Reshaping a minibinder against a Rhodobacterales nucleotidyltransferase domain

The surface this binder covers, on a nucleotidyltransferase domain-containing protein from Rhodobacterales, spans a stretch of beta strands and the neighbouring helices and loops. It mixes leucines and phenylalanines with acidic and other polar side chains. The starting design was a helical minibinder of 69 residues that met the target mainly through its first helix, with help from its third. All structures and outcomes here were predicted by computer, and none came from an experiment.

The target sequence: MRHIELPHEVQQLVELCKREMQATEVWLFGSRARGDHHEDSDYDLLAVVPDDAPADIDSPQAAFRLRRKSGAHADLLTARKTDFNEAKVVPTLFAHTIVTEGVRLDKGCPFTS

The starting binder: NPETRKDKLKFKIKQLLRLLREKAEEGNKKAAELAEILEEIPEEVKKLPPRVVEILFEIVDILMEIFAQ

Predicted complex (target, then binder):
């Protein structure tokens, strides 16, 4: 089990993804997940949303709005569940890289205070 | 990872195109022009030099800020 300490703003963004986008998975990927980041690196997040969620739930405006609400220095990407599940098992696709190097944040960390 | 970086850029450009097409349907002529210019870029990202990839990240972020409000 990997423990990653997150800024409050990033934790808030994860919760917003779950609550307002109906995200069932939120992945941290990129340099912050690999541990080769620098202090100013953004947090790269992917929110996986149900296929049957409303079409605008993961729109560019929705993603922009959630980032602004949280104040996080983050990039928020989205994918529908079936698309993500199909892509994550194909070694040349982005989703595979995300699940290989990434860390699930949607389960919550019971402690970091 | 340069391959992951290009994949991320491709995704972000596709999201910007989705937004620009929506704004074009609402009558925004500049959004329509930008959508036409950017339409082929996602499939060409693999061919781009890394410096161009980083410039595009910045441009895409700026355009998203302009049009997503």
């Amino acid at each position: 089990m990997r423990h990653i300490e997150l800024p409050h703003e990033v934790q808030q963004l994860v919760e917003l993804c779950k609550r307002e986008m109906q995200a069932t998975e939120v992945w941290l990927f990129g340099s912050r997940a690999r541990g080769d980041h620098h202090e100013d690196s953004d947090y790269d997040l992917l929110a996986v949303v149900p296929d049957d969620a409303p079409a605008d739930i993961d729109s560019p405006q929705a993603a922009f709005r959630l980032r602004r609400k949280s104040g996080a220095h983050a990039d928020l990407l989205t994918a529908r569940k079936t698309d993500f599940n199909e892509a994550k098992v194909v070694p040349t696709l982005f989703a595979h890289t995300i699940v290989t190097e990434g860390v699930r944040l949607d389960k919550g960390c019971p402690f970091t205070s | 990872n340069p391959e992951t970086r290009k994949d991320k850029l491709k995704f972000k450009i596709k999201q910007l195109l989705r937004l620009l097409r929506e704004k074009a349907e609402e009558g925004n002529k500049k959004a329509a022009e930008l959508a036409e210019i950017l339409e082929e870029i996602p499939e060409e990202v693999k061919k781009l030099p890394p410096r161009v990839v980083e410039i595009l990240f910045e441009i895409v972020d700026i355009l998203m800020e302009i049009f997503a409000q």

A script chose the substitutions, and each mutant was compared with the working design, meaning the best one so far.

The first mutant was K8H, in the binder's first helix, where lysine formed salt bridges with the target's D44 and D75 and rested against F94. Predicted binding was about the same. Histidine gave up the salt bridges and sat against the target's F29 and F94, perhaps an even trade of charge pairing for ring contacts.

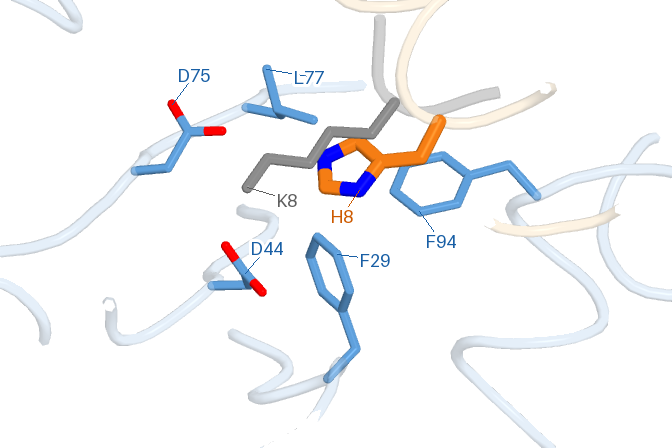
K8H, with the old side chain in gray, the new in orange, and target residues including F29, D44, D75 and F94 in blue. The close-ups each come from a single predicted structure, whose polar contacts are dashed; only those that persist from model to model count as bonds in the text.

T4I, F11G and Q15I came together. On the target, the threonine had touched F94 and T97, the phenylalanine L77 and T78, and the glutamine P60. This mutant was a far poorer predicted binder and could not be placed reliably. Glycine removes a large hydrophobic side chain and tends to loosen helices, so F11G is a plausible cause, though it was not isolated.

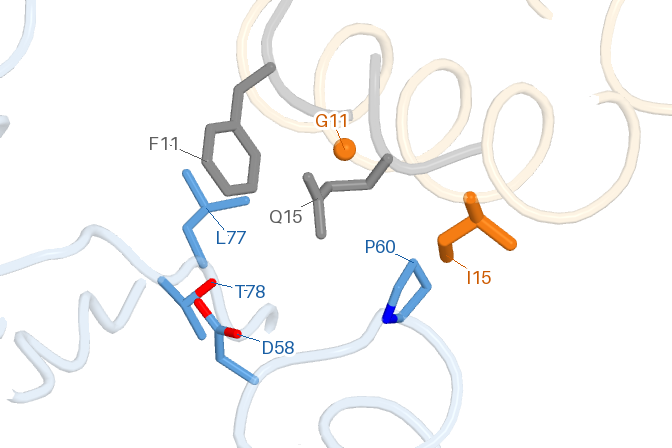
Q15I and F11G beside the target's D58, P60, L77 and T78.

R18P replaced a first-helix arginine that paired with the target's D58, lay against P60 and hydrogen-bonded to the backbone of A55. The result was a much poorer predicted binder, with no dependable position on the target. Proline probably did double damage, removing the salt bridge and disrupting the helix.

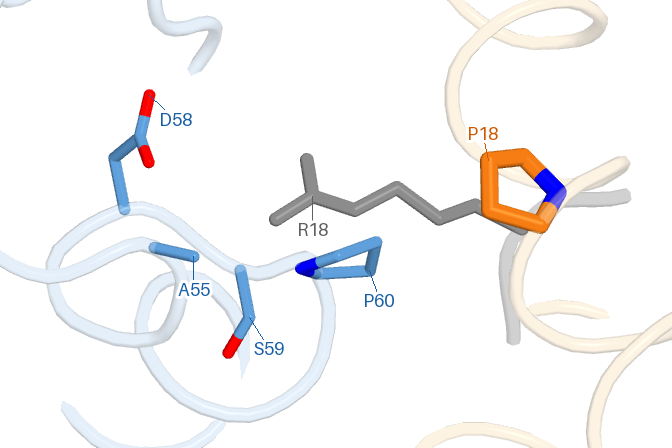
R18P with the target's A55, D58, S59 and P60.

P42Y changed a second-helix proline that had no consistent contact with the target. The mutant was neither a better nor a poorer predicted binder. Tyrosine found no lasting partner either, presumably because this position lies outside the interface.

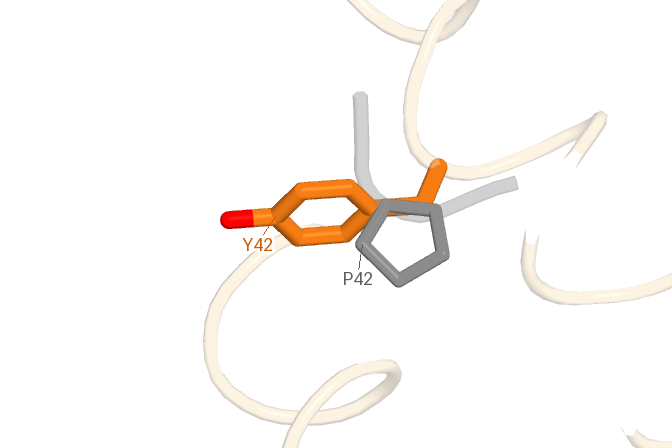
P42Y, with no target residue near enough to show.

In L19M, the outgoing first-helix leucine had leaned on the target's P60 and Q61. Methionine made for a poorer predicted binder, and the modelled complex was too uncertain to read. Compact, branched leucine may fit here better than a longer, more flexible chain.

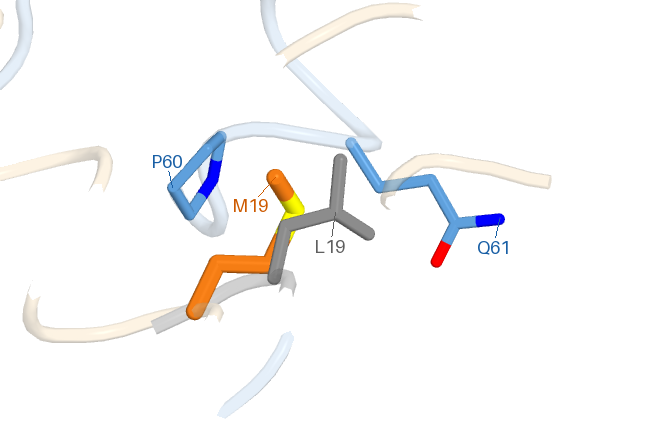
L19M next to the target's P60 and Q61.

Q15E and E22Y replaced the glutamine against the target's P60 and a glutamate that hydrogen-bonded to its Q61. The pair gave a poorer predicted binder. The new glutamate only grazed the target's D58, P60 and T78, while tyrosine rested on Q61. Putting a negative charge near the target's acidic D58 may have been the cost.

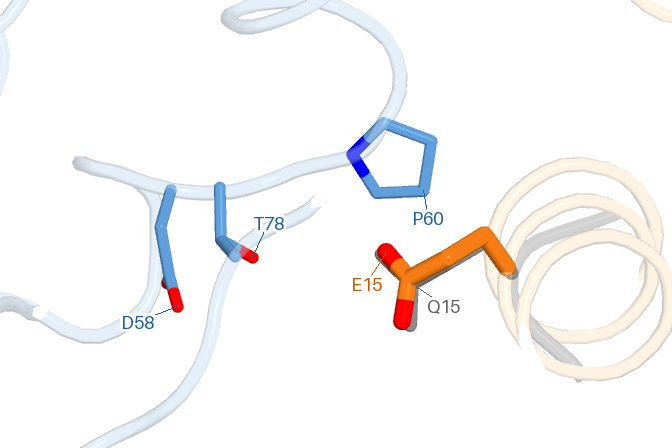
Q15E among the target's D58, P60 and T78.

D7I and K8A altered neighbours that both touched the target's F94, with the lysine also bridging to D44 and D75. This was a far poorer predicted binder, lacking a trustworthy placement. Alanine may have surrendered the salt bridges without offering a ring in return, as histidine had, but isoleucine could share the blame.

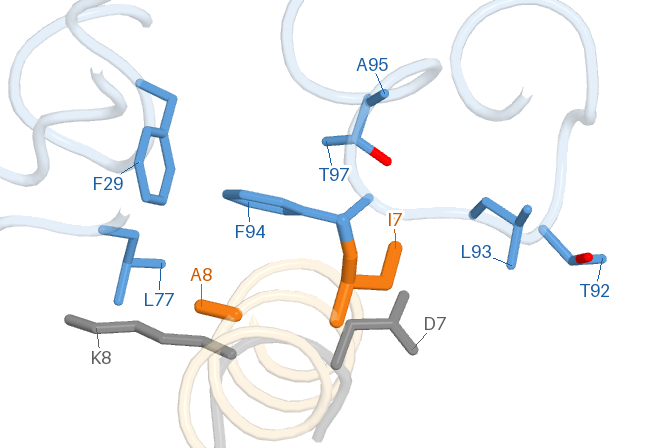
K8A and D7I near the target's F29, L77, T92 and F94.

K10Q, Q15F and N28D were made together, still on the starting sequence. The glutamine touched the target's P60, while the first-helix lysine and the loop asparagine had no regular partners. The mutant was a better predicted binder and became the working design. Phenylalanine reached across the target's P60, A63, L77 and T78, and the other new residues stayed out of steady contact. The binder's F11 also gained the target's L46, and its K12 gained L77, although its M64 eased away from P60. A ring filling this largely hydrophobic patch is the likeliest explanation, though this mutant alone could not establish it.

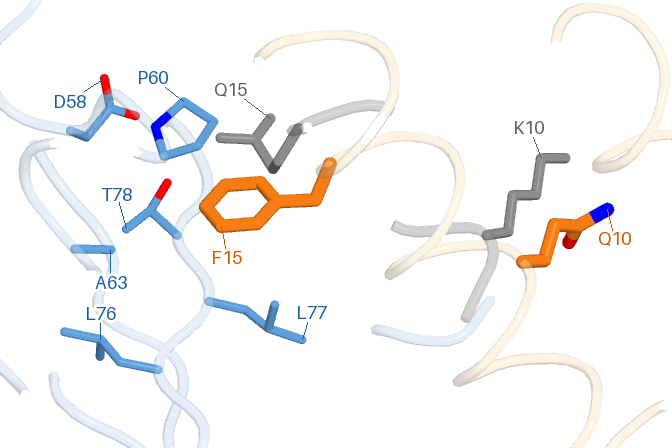
Q15F and K10Q, with target residues including P60, A63, L77 and T78.

The next mutant combined D7F, E22V and M64Q. The aspartate had lain against the target's F94, the glutamate had brushed S59, P60 and Q61, and the third-helix methionine had skimmed P60. A much poorer predicted binder resulted. Phenylalanine contacted the target's T92 and F94, while valine just reached Q61 and glutamine just reached F64. These contacts do not explain so large a drop.

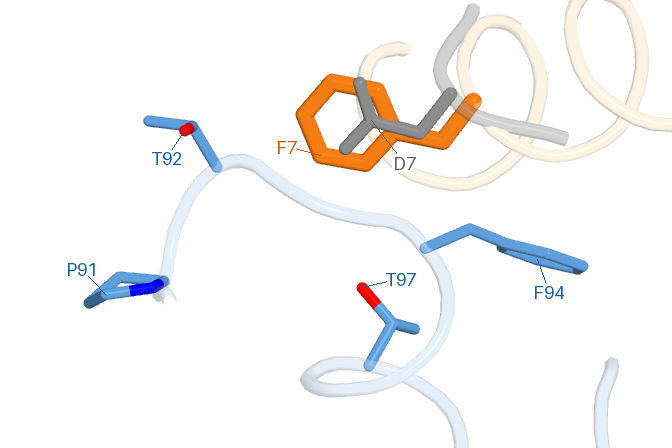
D7F alongside the target's P91, T92, F94 and T97.

L19K, E22R and K23Y changed the leucine seated on the target's P60 and Q61, plus a glutamate and a lysine that lightly touched the same area. The mutant was a far poorer predicted binder, and its placement was unreliable. Losing the leucine may have mattered, as in L19M, but the effects cannot be separated.

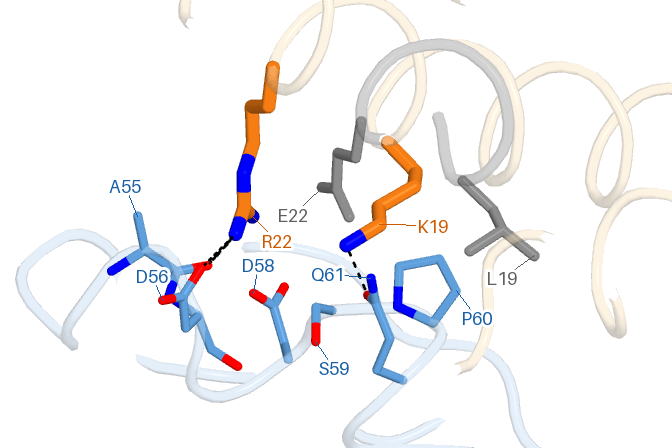
L19K and E22R near the target's D58, S59, P60 and Q61.

F11Y added a hydroxyl to the ring that nestled against the target's L46, L77 and F94. This made a better predicted binder, and the substitution was kept. Tyrosine preserved those contacts and added a hydrogen bond to the backbone of the target's T78. The gain probably came from finding a polar partner without sacrificing hydrophobic packing.

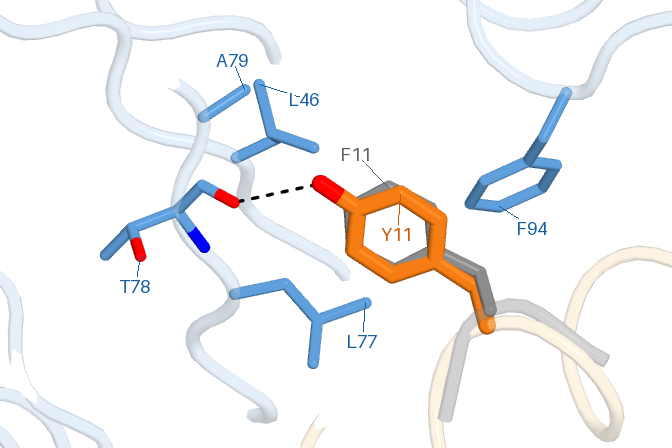
F11Y with the target's L46, L77, T78, A79 and F94.

K8H was then tried on this working design, whose lysine still paired with the target's D44 and D75 and touched F94. This time the mutant was a better predicted binder and was carried forward. Histidine again lay against the target's F29 and F94, so its contacts do not explain the different outcome. Possibly the binder's new Y11 and F15 seated the helix in a way that favored a ring here.

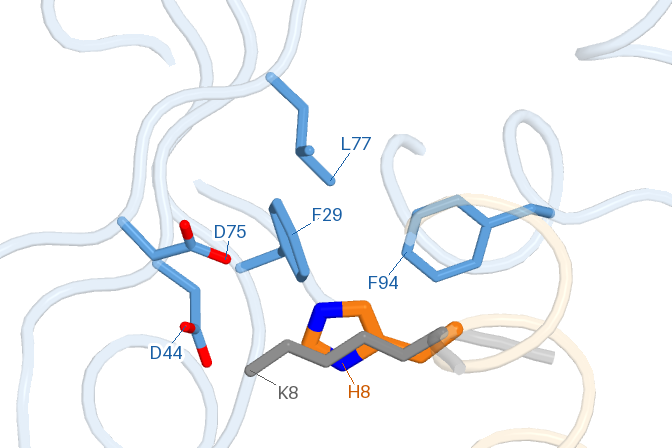
K8H amid the target's F29, D44, D75, L77 and F94.

D7L and E22S replaced the aspartate on the target's F94 and a glutamate now only skirting S59 and P60. Together they produced a better predicted binder, which became the working design. Leucine covered the target's T92 and F94, and serine hydrogen-bonded to Q61. That target glutamine also regained contact with the binder's L19, while losing a hydrogen bond to the backbone of the binder's A68. Leucine probably suits an aromatic neighbour better than aspartate does, but either substitution could account for the gain.

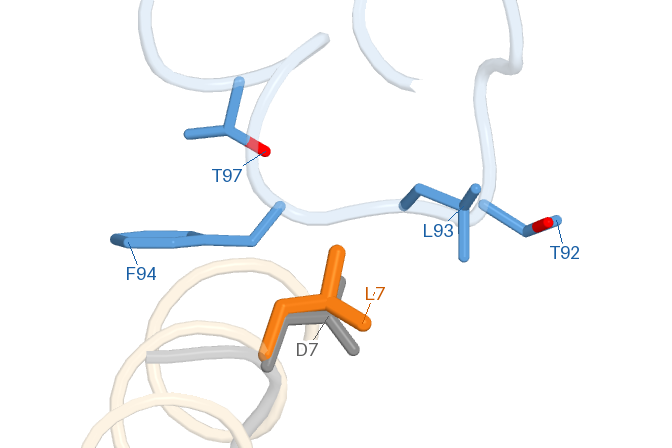
D7L beside the target's T92, L93, F94 and T97.

E3R reversed a charge near the start of the first helix, where glutamate had no stable target contact. It was a comparable predicted binder and was not kept. Arginine likewise found no partner, which probably explains why the charge mattered little.

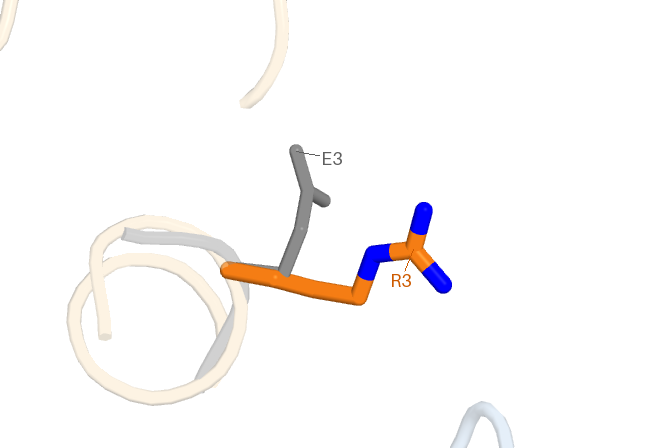
E3R, with no target residue close enough to appear.

F15L exchanged the ring spanning the target's P60, A63, L77 and T78 for a smaller hydrophobic group. The mutant was a far poorer predicted binder. Leucine held only the target's L77, and the binder's K12, R18 and S22 also lost contacts. The ring therefore seems to both fill the patch and position its neighbours.

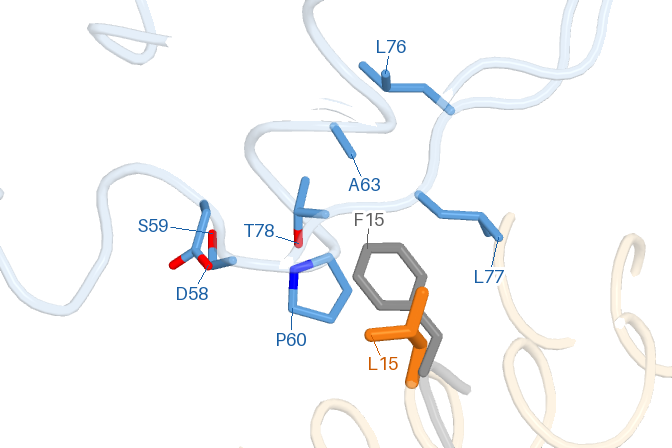
F15L with target residues including P60, A63, L77 and T78.

K23R replaced a first-helix lysine that scarcely reached the target's Q61. Predicted binding was essentially unchanged, and the working design stood. Arginine made no persistent contact, suggesting there had been little to lose.

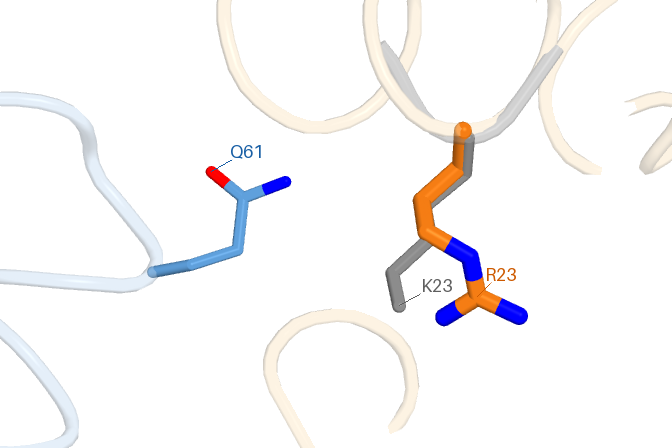
K23R and the target's Q61.

S22Y removed the serine that hydrogen-bonded to the target's Q61. The result was a similar predicted binder, so serine stayed. Tyrosine lay against the same glutamine, and that packing may have offset the lost bond.

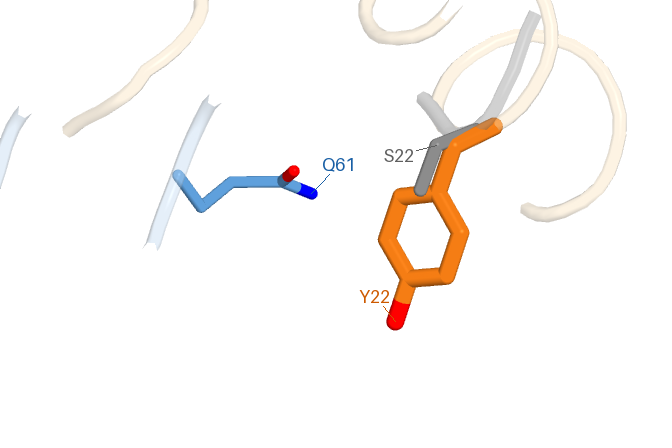
S22Y next to the target's Q61.

F15M put a flexible chain in place of the ring covering the target's P60, A63, L77 and T78. It was a poorer predicted binder. Methionine retained only the target's L77, which the binder's K12 no longer touched. As with leucine, hydrophobic character apparently could not replace the breadth of the ring.

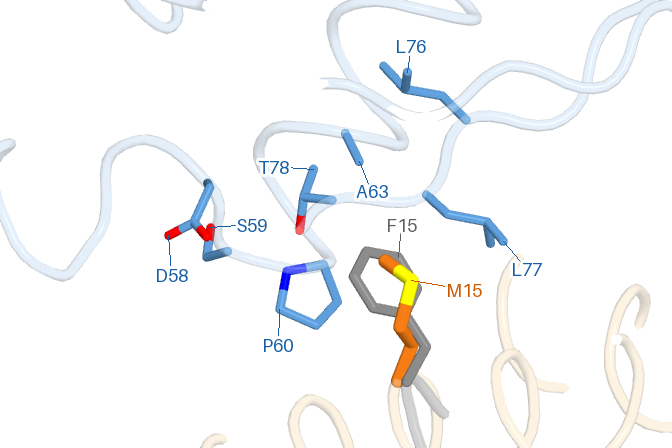
F15M near the target's P60, A63, L77 and T78.

K23E reversed the charge of the lysine at the edge of the target's Q61. This mutant was about as good a predicted binder as the working design and was not adopted. Glutamate hydrogen-bonded to that glutamine, but such a peripheral bond probably gains little in competition with water.

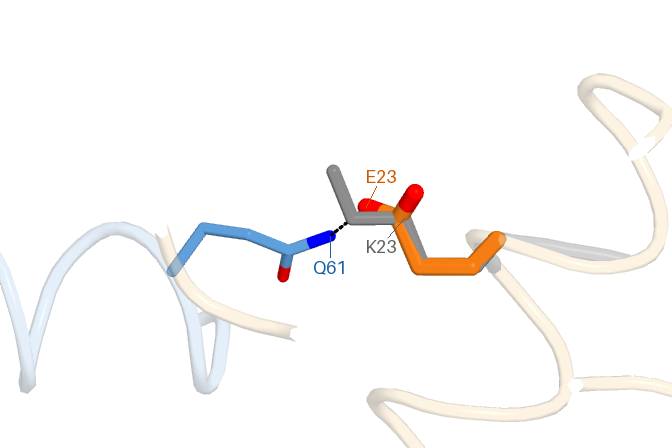
K23E beside the target's Q61.

The best design overall carried D7L, K8H, K10Q, F11Y, Q15F, E22S and N28D. It was a far better predicted binder than the start, with a confidently modelled interface.

Its sequence: NPETRKLHLQYKIKFLLRLLRSKAEEGDKKAAELAEILEEIPEEVKKLPPRVVEILFEIVDILMEIFAQ

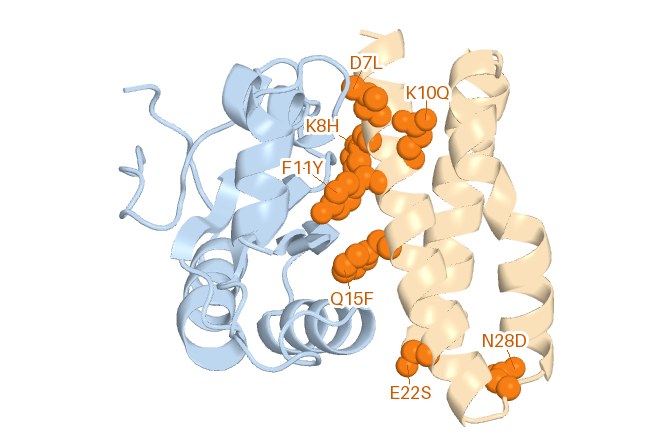
The final complex, with the target in pale blue, the binder in pale orange and side chains that differ from the start as orange spheres.

Against this target, the predictions favor a helix with aromatic residues at the centre of its binding face. Binder position 11 prefers tyrosine, which covers the target's L46, L77 and F94 and bonds to the backbone of T78. Position 15 prefers phenylalanine, broad enough to span the target's P60, A63, L77 and T78. To one side, histidine at 8 and probably leucine at 7 suit the area around the target's F94, though histidine helped only once other substitutions were in place. To the other, arginine at 18 pairs with the target's D58, and leucine at 19 fits against P60 and Q61. The binder's K12 and E65 form salt bridges with the target's D75 and R67, but were never varied.

Binder positions 3, 23 and 42 tolerated the single substitutions tried, and 22 accepted serine or tyrosine. The predictions argue against proline at 18, methionine at 19 and smaller hydrophobic residues at 15. Less certainly, because they came with other substitutions, glycine at 11, alanine at 8, an acid at 15 and lysine at 19 are also worth avoiding.